Client: The target is a RecJ OB domain-containing protein from Secundilactobacillus.

Target sequence: MNNIDNYGLNGTLVNEPKLVRNDPPAIVFKVQYNEQVLNCFMTRHALNFLYEGHPGDKIALYGHINEHHQFVVQKALVQPRLELF

Starting nanobody: QVQLQESGGGLVQAGGSLRLSCAVSGSISSIDALDWYRQAPGKQRELVASLGLLGITKYADSVKGRFTITRDNAKNTVYLQMNSLKPEDTAVYYCHATVNDAVTFPPPYHYWGQGTQVTVSS

Structure prediction before any mutation:
């Protein structure tokens, strides 16, 4: 059954991403979104985000929620801070 | 660890209403979903209602429009409001929690309550 809705959202990274599988690479991390914490799981480009993301970062996420109530991340970007001129 | 304790079951006439409660304790902040399941004698346990991430709720087709799952964070309690009850709703109802541990890759942990009997008479 491929009736999976995808969601784009902005949240705050709660913890340092952790590598939980080496081959293929998979990381887990928590993102605060409003009053809830998302348990995020990421394989695509996981190693890039492993080193980019730090607690407190604003993160744009795109992905879906699986049967285990994990947010399966297709894309995660650390958002730039607003710059002063 | 998560502990779940159901209450509110009983005998009710068809067309009536009942509210089940599930008291949640332990590592509550780690819970990713809270659900109600039911099991009638001789049948497989089935999902009735789910309250998951992003506030997304899911309901079995047989209860949609009649049952509502809600959560009271202040009381650490999840409820199942059951309206327009039918004899086929007769079952043991179980509270269930899903917990994802960031230490290990799936599967998640599953926690179950002891169950509460709901009997709907004609």
């Amino acid at each position: 059954m491929n009736n999976i809705d995808n969601y784009g959202l902005n949240g705050t990274l709660v913890n340092e991403p952790k590598l939980v599988r080496n081959d293929p690479p998979a990381i887990v991390f928590k993102v605060q979104y409003n009053e809830q914490v998302l348990n995020c799981f990421m394989t695509r480009h996981a190693l890039n985000f492993l080193y980019e993301g730090h607690p407190g970062d604003k993160i744009a996420l795109y992905g879906h929620i699986n049967e285990h109530h994990q947010f399966v991340v297709q894309k995660a970007l650390v958002q730039p801070r607003l710059e002063l001129f | 660890q998560v502990q779940l304790q159901e209450s509110g079951g009983g005998l009710v006439q068809a067309g009536g209403s009942l509210r089940l409660s599930c008291a949640v304790s332990g590592s509550i902040s780690s819970i990713d979903a809270l659900d109600w399941y039911r099991q009638a004698p001789g049948k497989q346990r089935e999902l009735v209602a789910s309250l998951g991430l992003l506030g997304i709720t899911k309901y079995a087709d047989s209860v949609k429009g009649r049952f509502t799952i809600t959560r009271d964070n202040a009381k650490n309690t999840v409820y199942l409001q059951m309206n327009s009850l039918k004899p086929e709703d007769t079952a043991v109802y179980y509270c269930h929690a899903t917990v994802n541990d960031a230490v290990t890759f799936p599967p998640p942990y599953h926690y179950w309550g002891q169950g509460t009997q709901v009997t709907v008479s004609s």

Consultant: Every structure and binding effect discussed here is computed, not measured.

Client: Numbering sequentially along each chain, what does Asp35Tyr/Val103Lys/Pro108Tyr do to the nanobody?

Consultant: It is predicted to weaken binding greatly. Originally, Pro108 in CDR3 rests against target His68, Val103 grazes target Val20, and Asp35 in CDR1 has no steady partner. The mutant cannot be placed reliably, so the cause is unclear. The starting design remains the template, the best so far, on which changes are made.

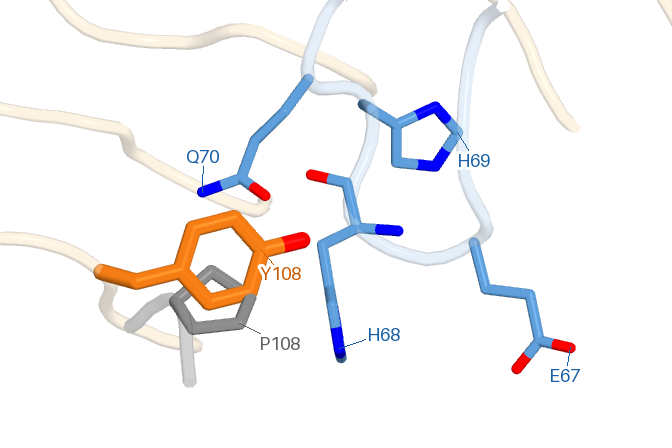
Pro108Tyr is overlaid on the template's pose near target His68 and His69, with the old side chain gray, the new one orange and target residues blue. These views use one predicted model apiece and draw its polar contacts as dashes; the discussion ignores those that don't recur across predictions.

Client: What about Thr98Ala/Pro107Gln, both in CDR3?

Consultant: Computed binding goes up, and this becomes the template. Thr98 lay against target His69, which the smaller alanine only brushes, while Gln107 just reaches target His68 where proline had no steady contact. Nearby, binder Phe105 gains contact with target Val20, and the backbone of binder Pro106 hydrogen-bonds to target Gln70. The loop may settle better, though neither change can take sole credit.

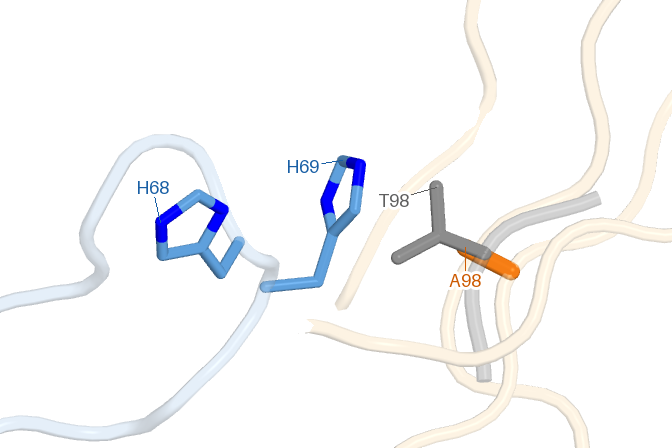
Thr98Ala is shown beside target His68 and His69.

Client: How does Leu53Ile/Asn100Leu/Phe105Tyr fare?

Consultant: The predicted effect is strongly negative, with no dependable binding arrangement. In the template, Leu53 in CDR2 meets target Leu38, Ile65 and His69. Asn100 in CDR3 hydrogen-bonds to target Gln70 and the backbone of His68 and His69, which a leucine side chain cannot do. Phe105 lies on target Val20, Val28 and Phe41, a nonpolar patch that may resist tyrosine's hydroxyl.

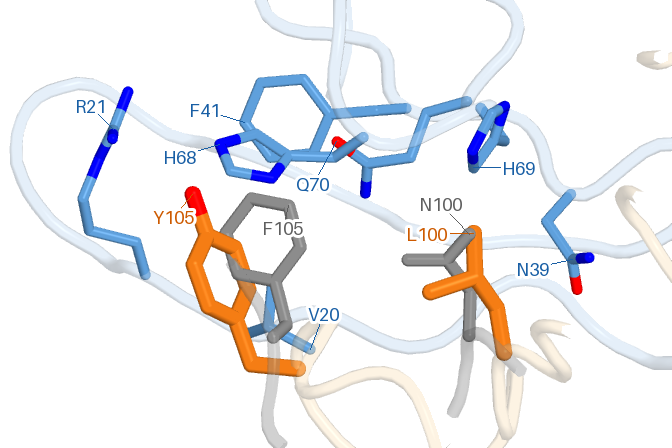
Asn100Leu/Phe105Tyr is shown with target Val20, Asn39, Phe41 and Gln70.

Client: And Ser50Arg/Leu53Ile/Leu54Tyr, all in CDR2?

Consultant: This is predicted to impair binding severely. Template Leu54 sits among target Tyr7, Leu9, Tyr33 and Ile65, with Leu53 alongside, and Ser50 skims target His69. A polar tyrosine tip or a bulky, charged arginine could fit poorly, but the mutant's placement is too uncertain to tell.

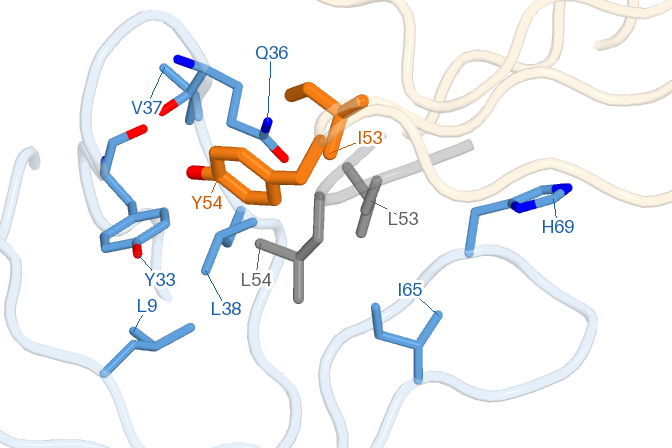
Leu53Ile/Leu54Tyr is overlaid on the template's pose near target Leu9, Tyr33, Leu38 and Ile65.

Client: What happens with Leu54Phe/Ile56Leu in the same loop?

Consultant: It is predicted to strengthen binding, and both changes carry forward. Phe54 keeps leucine's partners and its backbone hydrogen bond to target Gln36, and adds target Leu38. Ile56 leaned on target Tyr7, whereas Leu56 only grazes Tyr7 and Ile65. Binder Leu53 and Asn100 lose interactions with target His69. The ring may suit the hydrophobic cluster, but its contribution is not isolated.

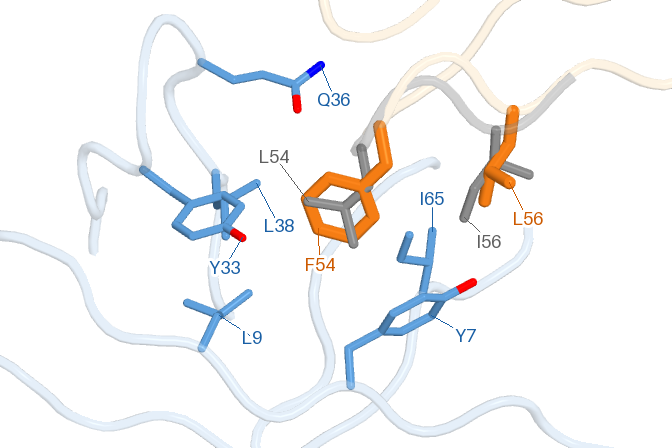
Leu54Phe/Ile56Leu is shown among target Tyr7, Tyr33, Leu38 and Ile65.

Client: What does Leu53Ala/Pro106Arg do?

Consultant: Computed binding goes down sharply, and no credible complex emerges. Alanine probably cannot cover target Gln36, Leu38 and Ile65 as Leu53 does. Replacing rigid Pro106 might also loosen the backbone that bonds to target Gln70.

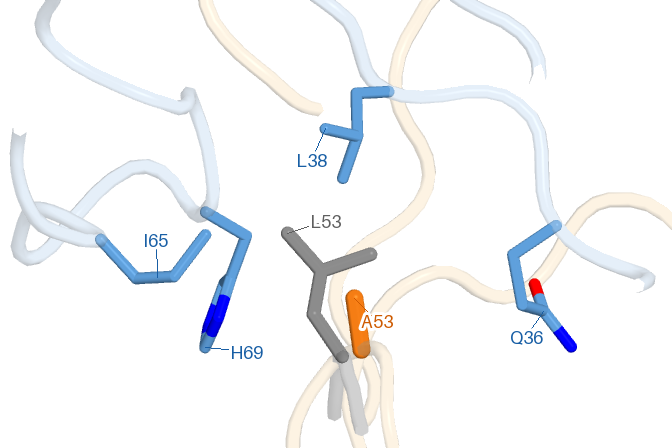
Leu53Ala is shown beside target Gln36, Leu38 and Ile65.

Client: And Phe54Leu/Phe105Pro?

Consultant: The predicted effect is very negative, leaving the nanobody's position uncertain. Leu54 occupied its hydrophobic site in earlier templates, so suspicion falls more on Pro105, which removes the ring from target Val20, Val28 and Phe41 and constrains the loop.

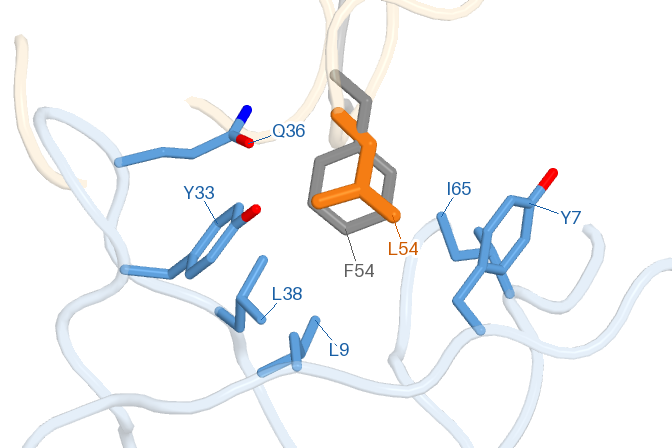
Phe54Leu is shown among target Tyr7, Leu9, Tyr33 and Leu38.

Client: How about Phe54Leu/Pro106Gly/Pro108Asp?

Consultant: It is predicted to weaken binding substantially. Leu54 keeps the ring's partners, the Gly106 backbone bonds to target His68 as well as Gln70, and Asp108 adds a hydrogen bond to His68. However, the nanobody shifts: its Asp32 loses a hydrogen bond to target Asn39, and its Asn100 loses those to target His68 and Gln70. The two prolines may hold CDR3 in a shape that supports this network.

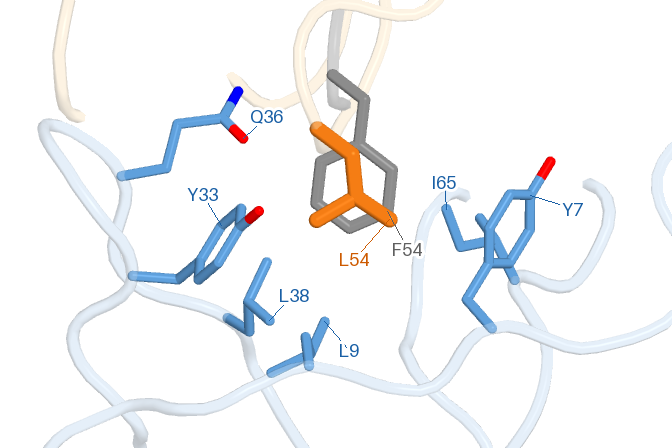
Phe54Leu is shown with target Tyr33, Gln36, Leu38 and Ile65.

Client: What comes of Asp32Glu/Gly52Thr, in CDR1 and CDR2?

Consultant: Computed binding falls steeply, without a trustworthy structure. Glutamate keeps the charge of Asp32 but may be too long for its bond to target Asn39. Gly52 lies just within reach of target Gln36 and His69, where a branched threonine could crowd the interface.

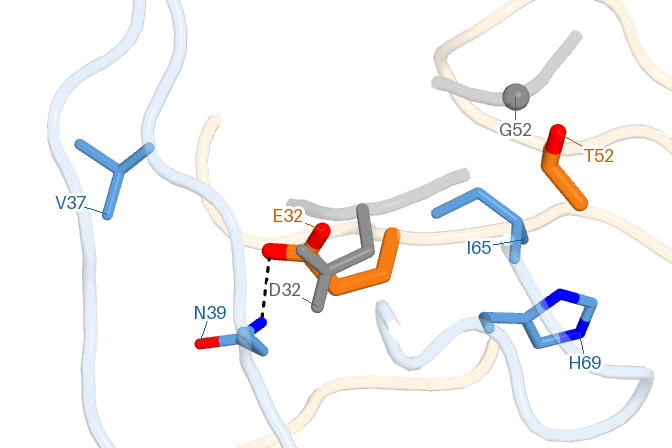
Asp32Glu/Gly52Thr is shown near target Val37, Asn39, Ile65 and His69.

Client: And Ala33Tyr/Leu53Thr/Phe105Asn?

Consultant: This mutant is predicted to impair binding greatly and has no reliable placement. Ala33 in CDR1 fits against target His69, perhaps leaving little room for tyrosine. The other changes put smaller polar groups where Leu53 and Phe105 cover largely hydrophobic target surfaces. Any could contribute.

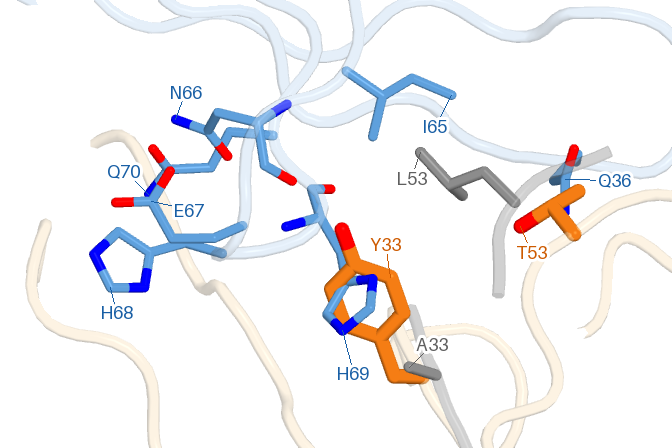
Ala33Tyr/Leu53Thr is overlaid on the template's pose near target Gln36, Ile65 and His69.

Client: What about Ala33Gly/Phe105Ile?

Consultant: The predicted effect is again strongly negative, with the complex unresolved. Glycine removes the methyl group that meets target His69. Isoleucine stays hydrophobic but offers target Phe41 no flat ring, so shape may matter there, although this pair cannot establish that.

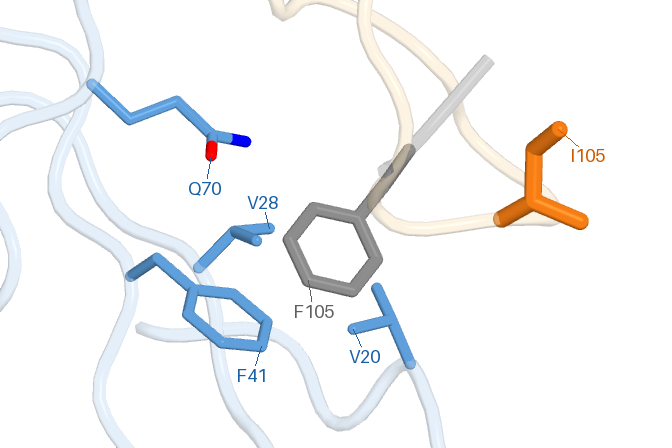
Phe105Ile is shown beside target Val20, Val28 and Phe41.

Client: How does Asp32Ala/Phe54Tyr compare with the template?

Consultant: Computed binding goes far down, and the arrangement is uncertain. Alanine cannot make the side-chain bond to target Asn39, and Tyr54 would bring a hydroxyl toward target Leu9, Leu38 and Ile65. Burying a hydroxyl without a partner is generally costly.

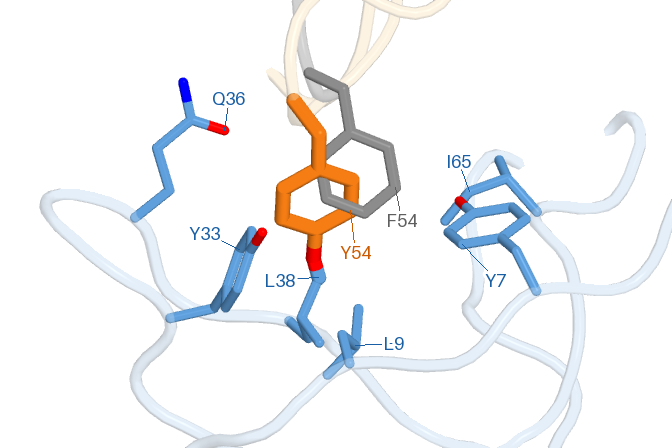
Phe54Tyr is shown among target Leu9, Tyr33, Leu38 and Ile65.

Client: And Asp32Gly/Leu53Ile?

Consultant: It is predicted to weaken binding. Gly32 loses the hydrogen bond to target Asn39, while Ile53 keeps target Ile65 but trades Gln36 and Leu38 for His69. In CDR3, Asn100 and Pro106 stop bonding to target Gln70, and Phe105 leaves target Val28. New contacts from binder Ser29 and Ser30 to target Val37 and Lys30 apparently do not compensate.

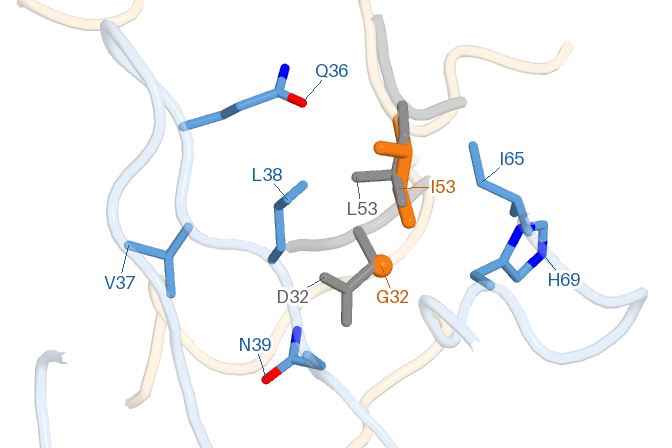
Asp32Gly/Leu53Ile is shown with target Leu38, Asn39, Ile65 and His69.

Client: What does Leu53Val/Phe54Leu/Val103Asp do?

Consultant: It is predicted to improve binding and becomes the template. Val53 gives up target Gln36 but holds Leu38 and Ile65, and Leu54 retains all the ring's partners. Asp103, like the valine before it, has no steady target contact. The gains appear elsewhere: binder Asp101 forms a salt bridge with target Lys30, binder Leu56 settles on target Ile65, and binder Gln107 on target His68. This suggests an indirect benefit from loop adjustments, which cannot be assigned to one change.

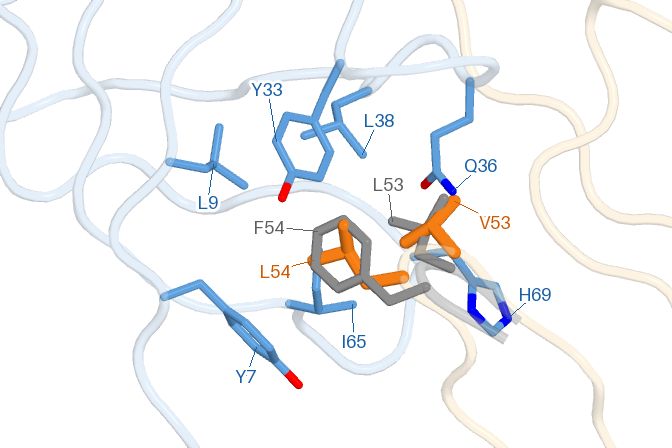
Leu53Val/Phe54Leu is shown among target Tyr33, Gln36, Leu38 and Ile65.

Client: How about Ser50Ala/Leu56Glu?

Consultant: The predicted effect is negative. Ala50 loses serine's faint contact with target His69, and Glu56 hardly reaches target Ile65. Despite some new contacts elsewhere, binder Leu54 loses target Leu9 and its backbone bond to Gln36. A charge may be unwelcome at this hydrophobic edge.

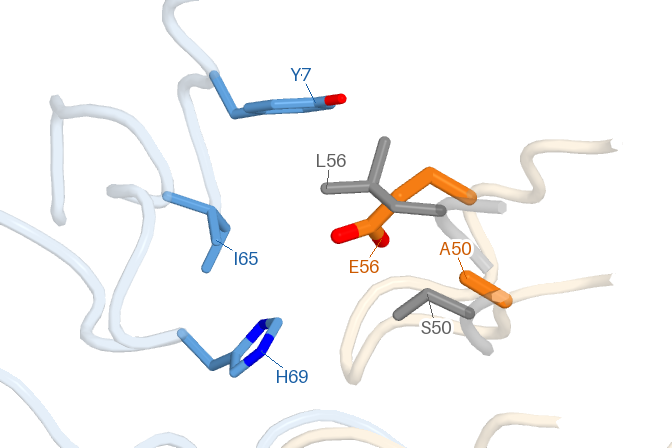
Ser50Ala/Leu56Glu is shown near target Tyr7, Ile65 and His69.

Client: And Gly52Asp/Leu56Ala/Pro108Ile?

Consultant: Computed binding drops sharply. Ile108 still meets target His68, but Asp52 now presses on target Ile65, which Ala56 no longer reaches. The nanobody shifts, bringing its Ser29 against target Gln36 and Val37. Binder Val53 loses target Ile65, and binder Leu54 loses target Leu9 and the bond to Gln36. Added bulk and charge at position 52 may displace CDR2.

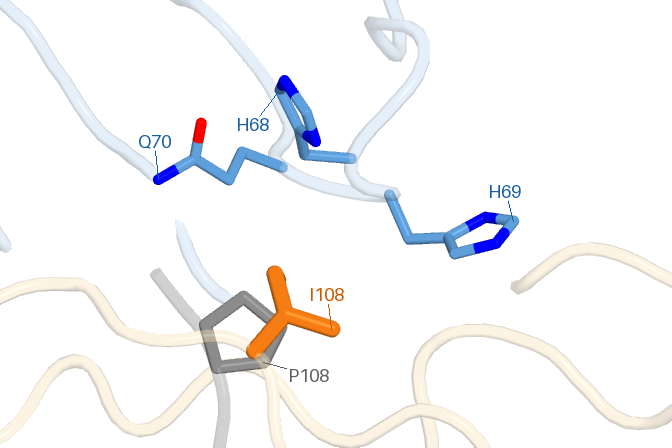
Pro108Ile is shown beside target His68, His69 and Gln70.

Client: What happens with Val53Leu/Leu56Ile/Tyr109Glu?

Consultant: It is predicted to impair binding. Leu53 adds target His69 and Gln70 to its partners, Ile56 lies on target Tyr7 instead of Ile65, and position 109 in CDR3 has no steady contact either way. These contacts do not explain the decline.

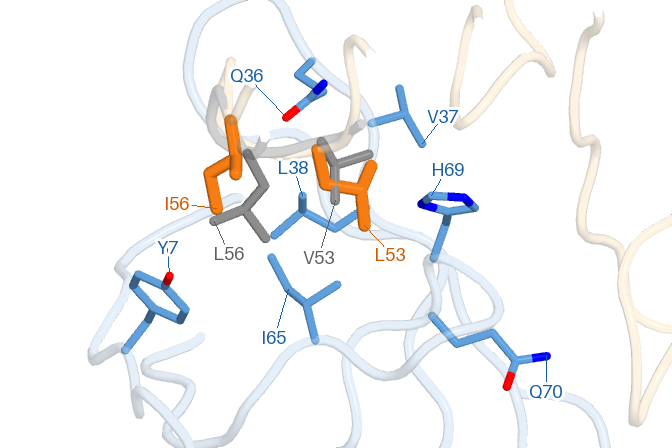
Val53Leu/Leu56Ile is shown with target Tyr7, Leu38, Ile65 and His69.

Client: Which design is best overall?

Consultant: The one carrying Leu53Val/Ile56Leu/Thr98Ala/Val103Asp/Pro107Gln, with position 54 back at leucine. Its predicted binding is far better than the starting nanobody's, and confidence in the modelled interface is moderate.

Final sequence: QVQLQESGGGLVQAGGSLRLSCAVSGSISSIDALDWYRQAPGKQRELVASLGVLGLTKYADSVKGRFTITRDNAKNTVYLQMNSLKPEDTAVYYCHAAVNDADTFPQPYHYWGQGTQVTVSS

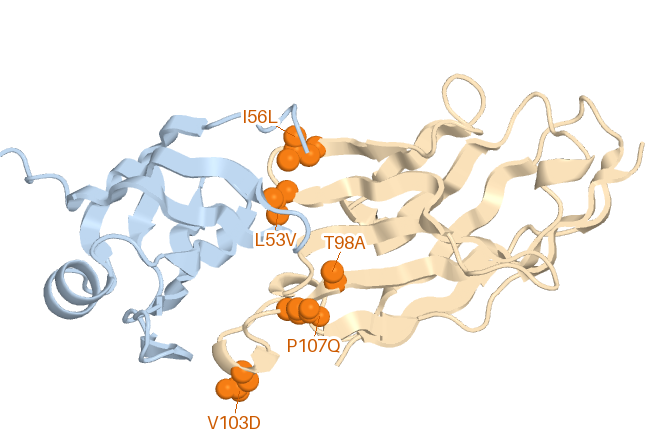
The final complex shows the target in pale blue, the nanobody in pale orange and side chains that differ from the start as orange spheres.

Client: So what does this target want from a binder?

Consultant: The predictions favor two hydrophobic anchors. In CDR2, leucine or phenylalanine at 54 fits among target Tyr7, Leu9, Tyr33, Leu38 and Ile65, supported by nonpolar binder residues Val53 and Leu56. In CDR3, Phe105 covers target Val20, Val28 and Phe41.

They also favor short polar side chains on the binder: Asp32 for target Asn39, Asn100 for target Gln70 and the His68 backbone, and Asp101 for target Lys30. Small binder residues Ala33, Gly52 and Ala98 suit the surroundings of target His69. Binder Pro106 offers its backbone to target Gln70, while binder Gln107 and Pro108 rest on target His68.

The predictions argue against polar or charged side chains in the CDR2 anchor, bulk at 33 or 52, and replacing binder Asp32, Asn100, Phe105, Pro106 or Pro108. Because every mutant combines changes, each of these preferences remains an inference.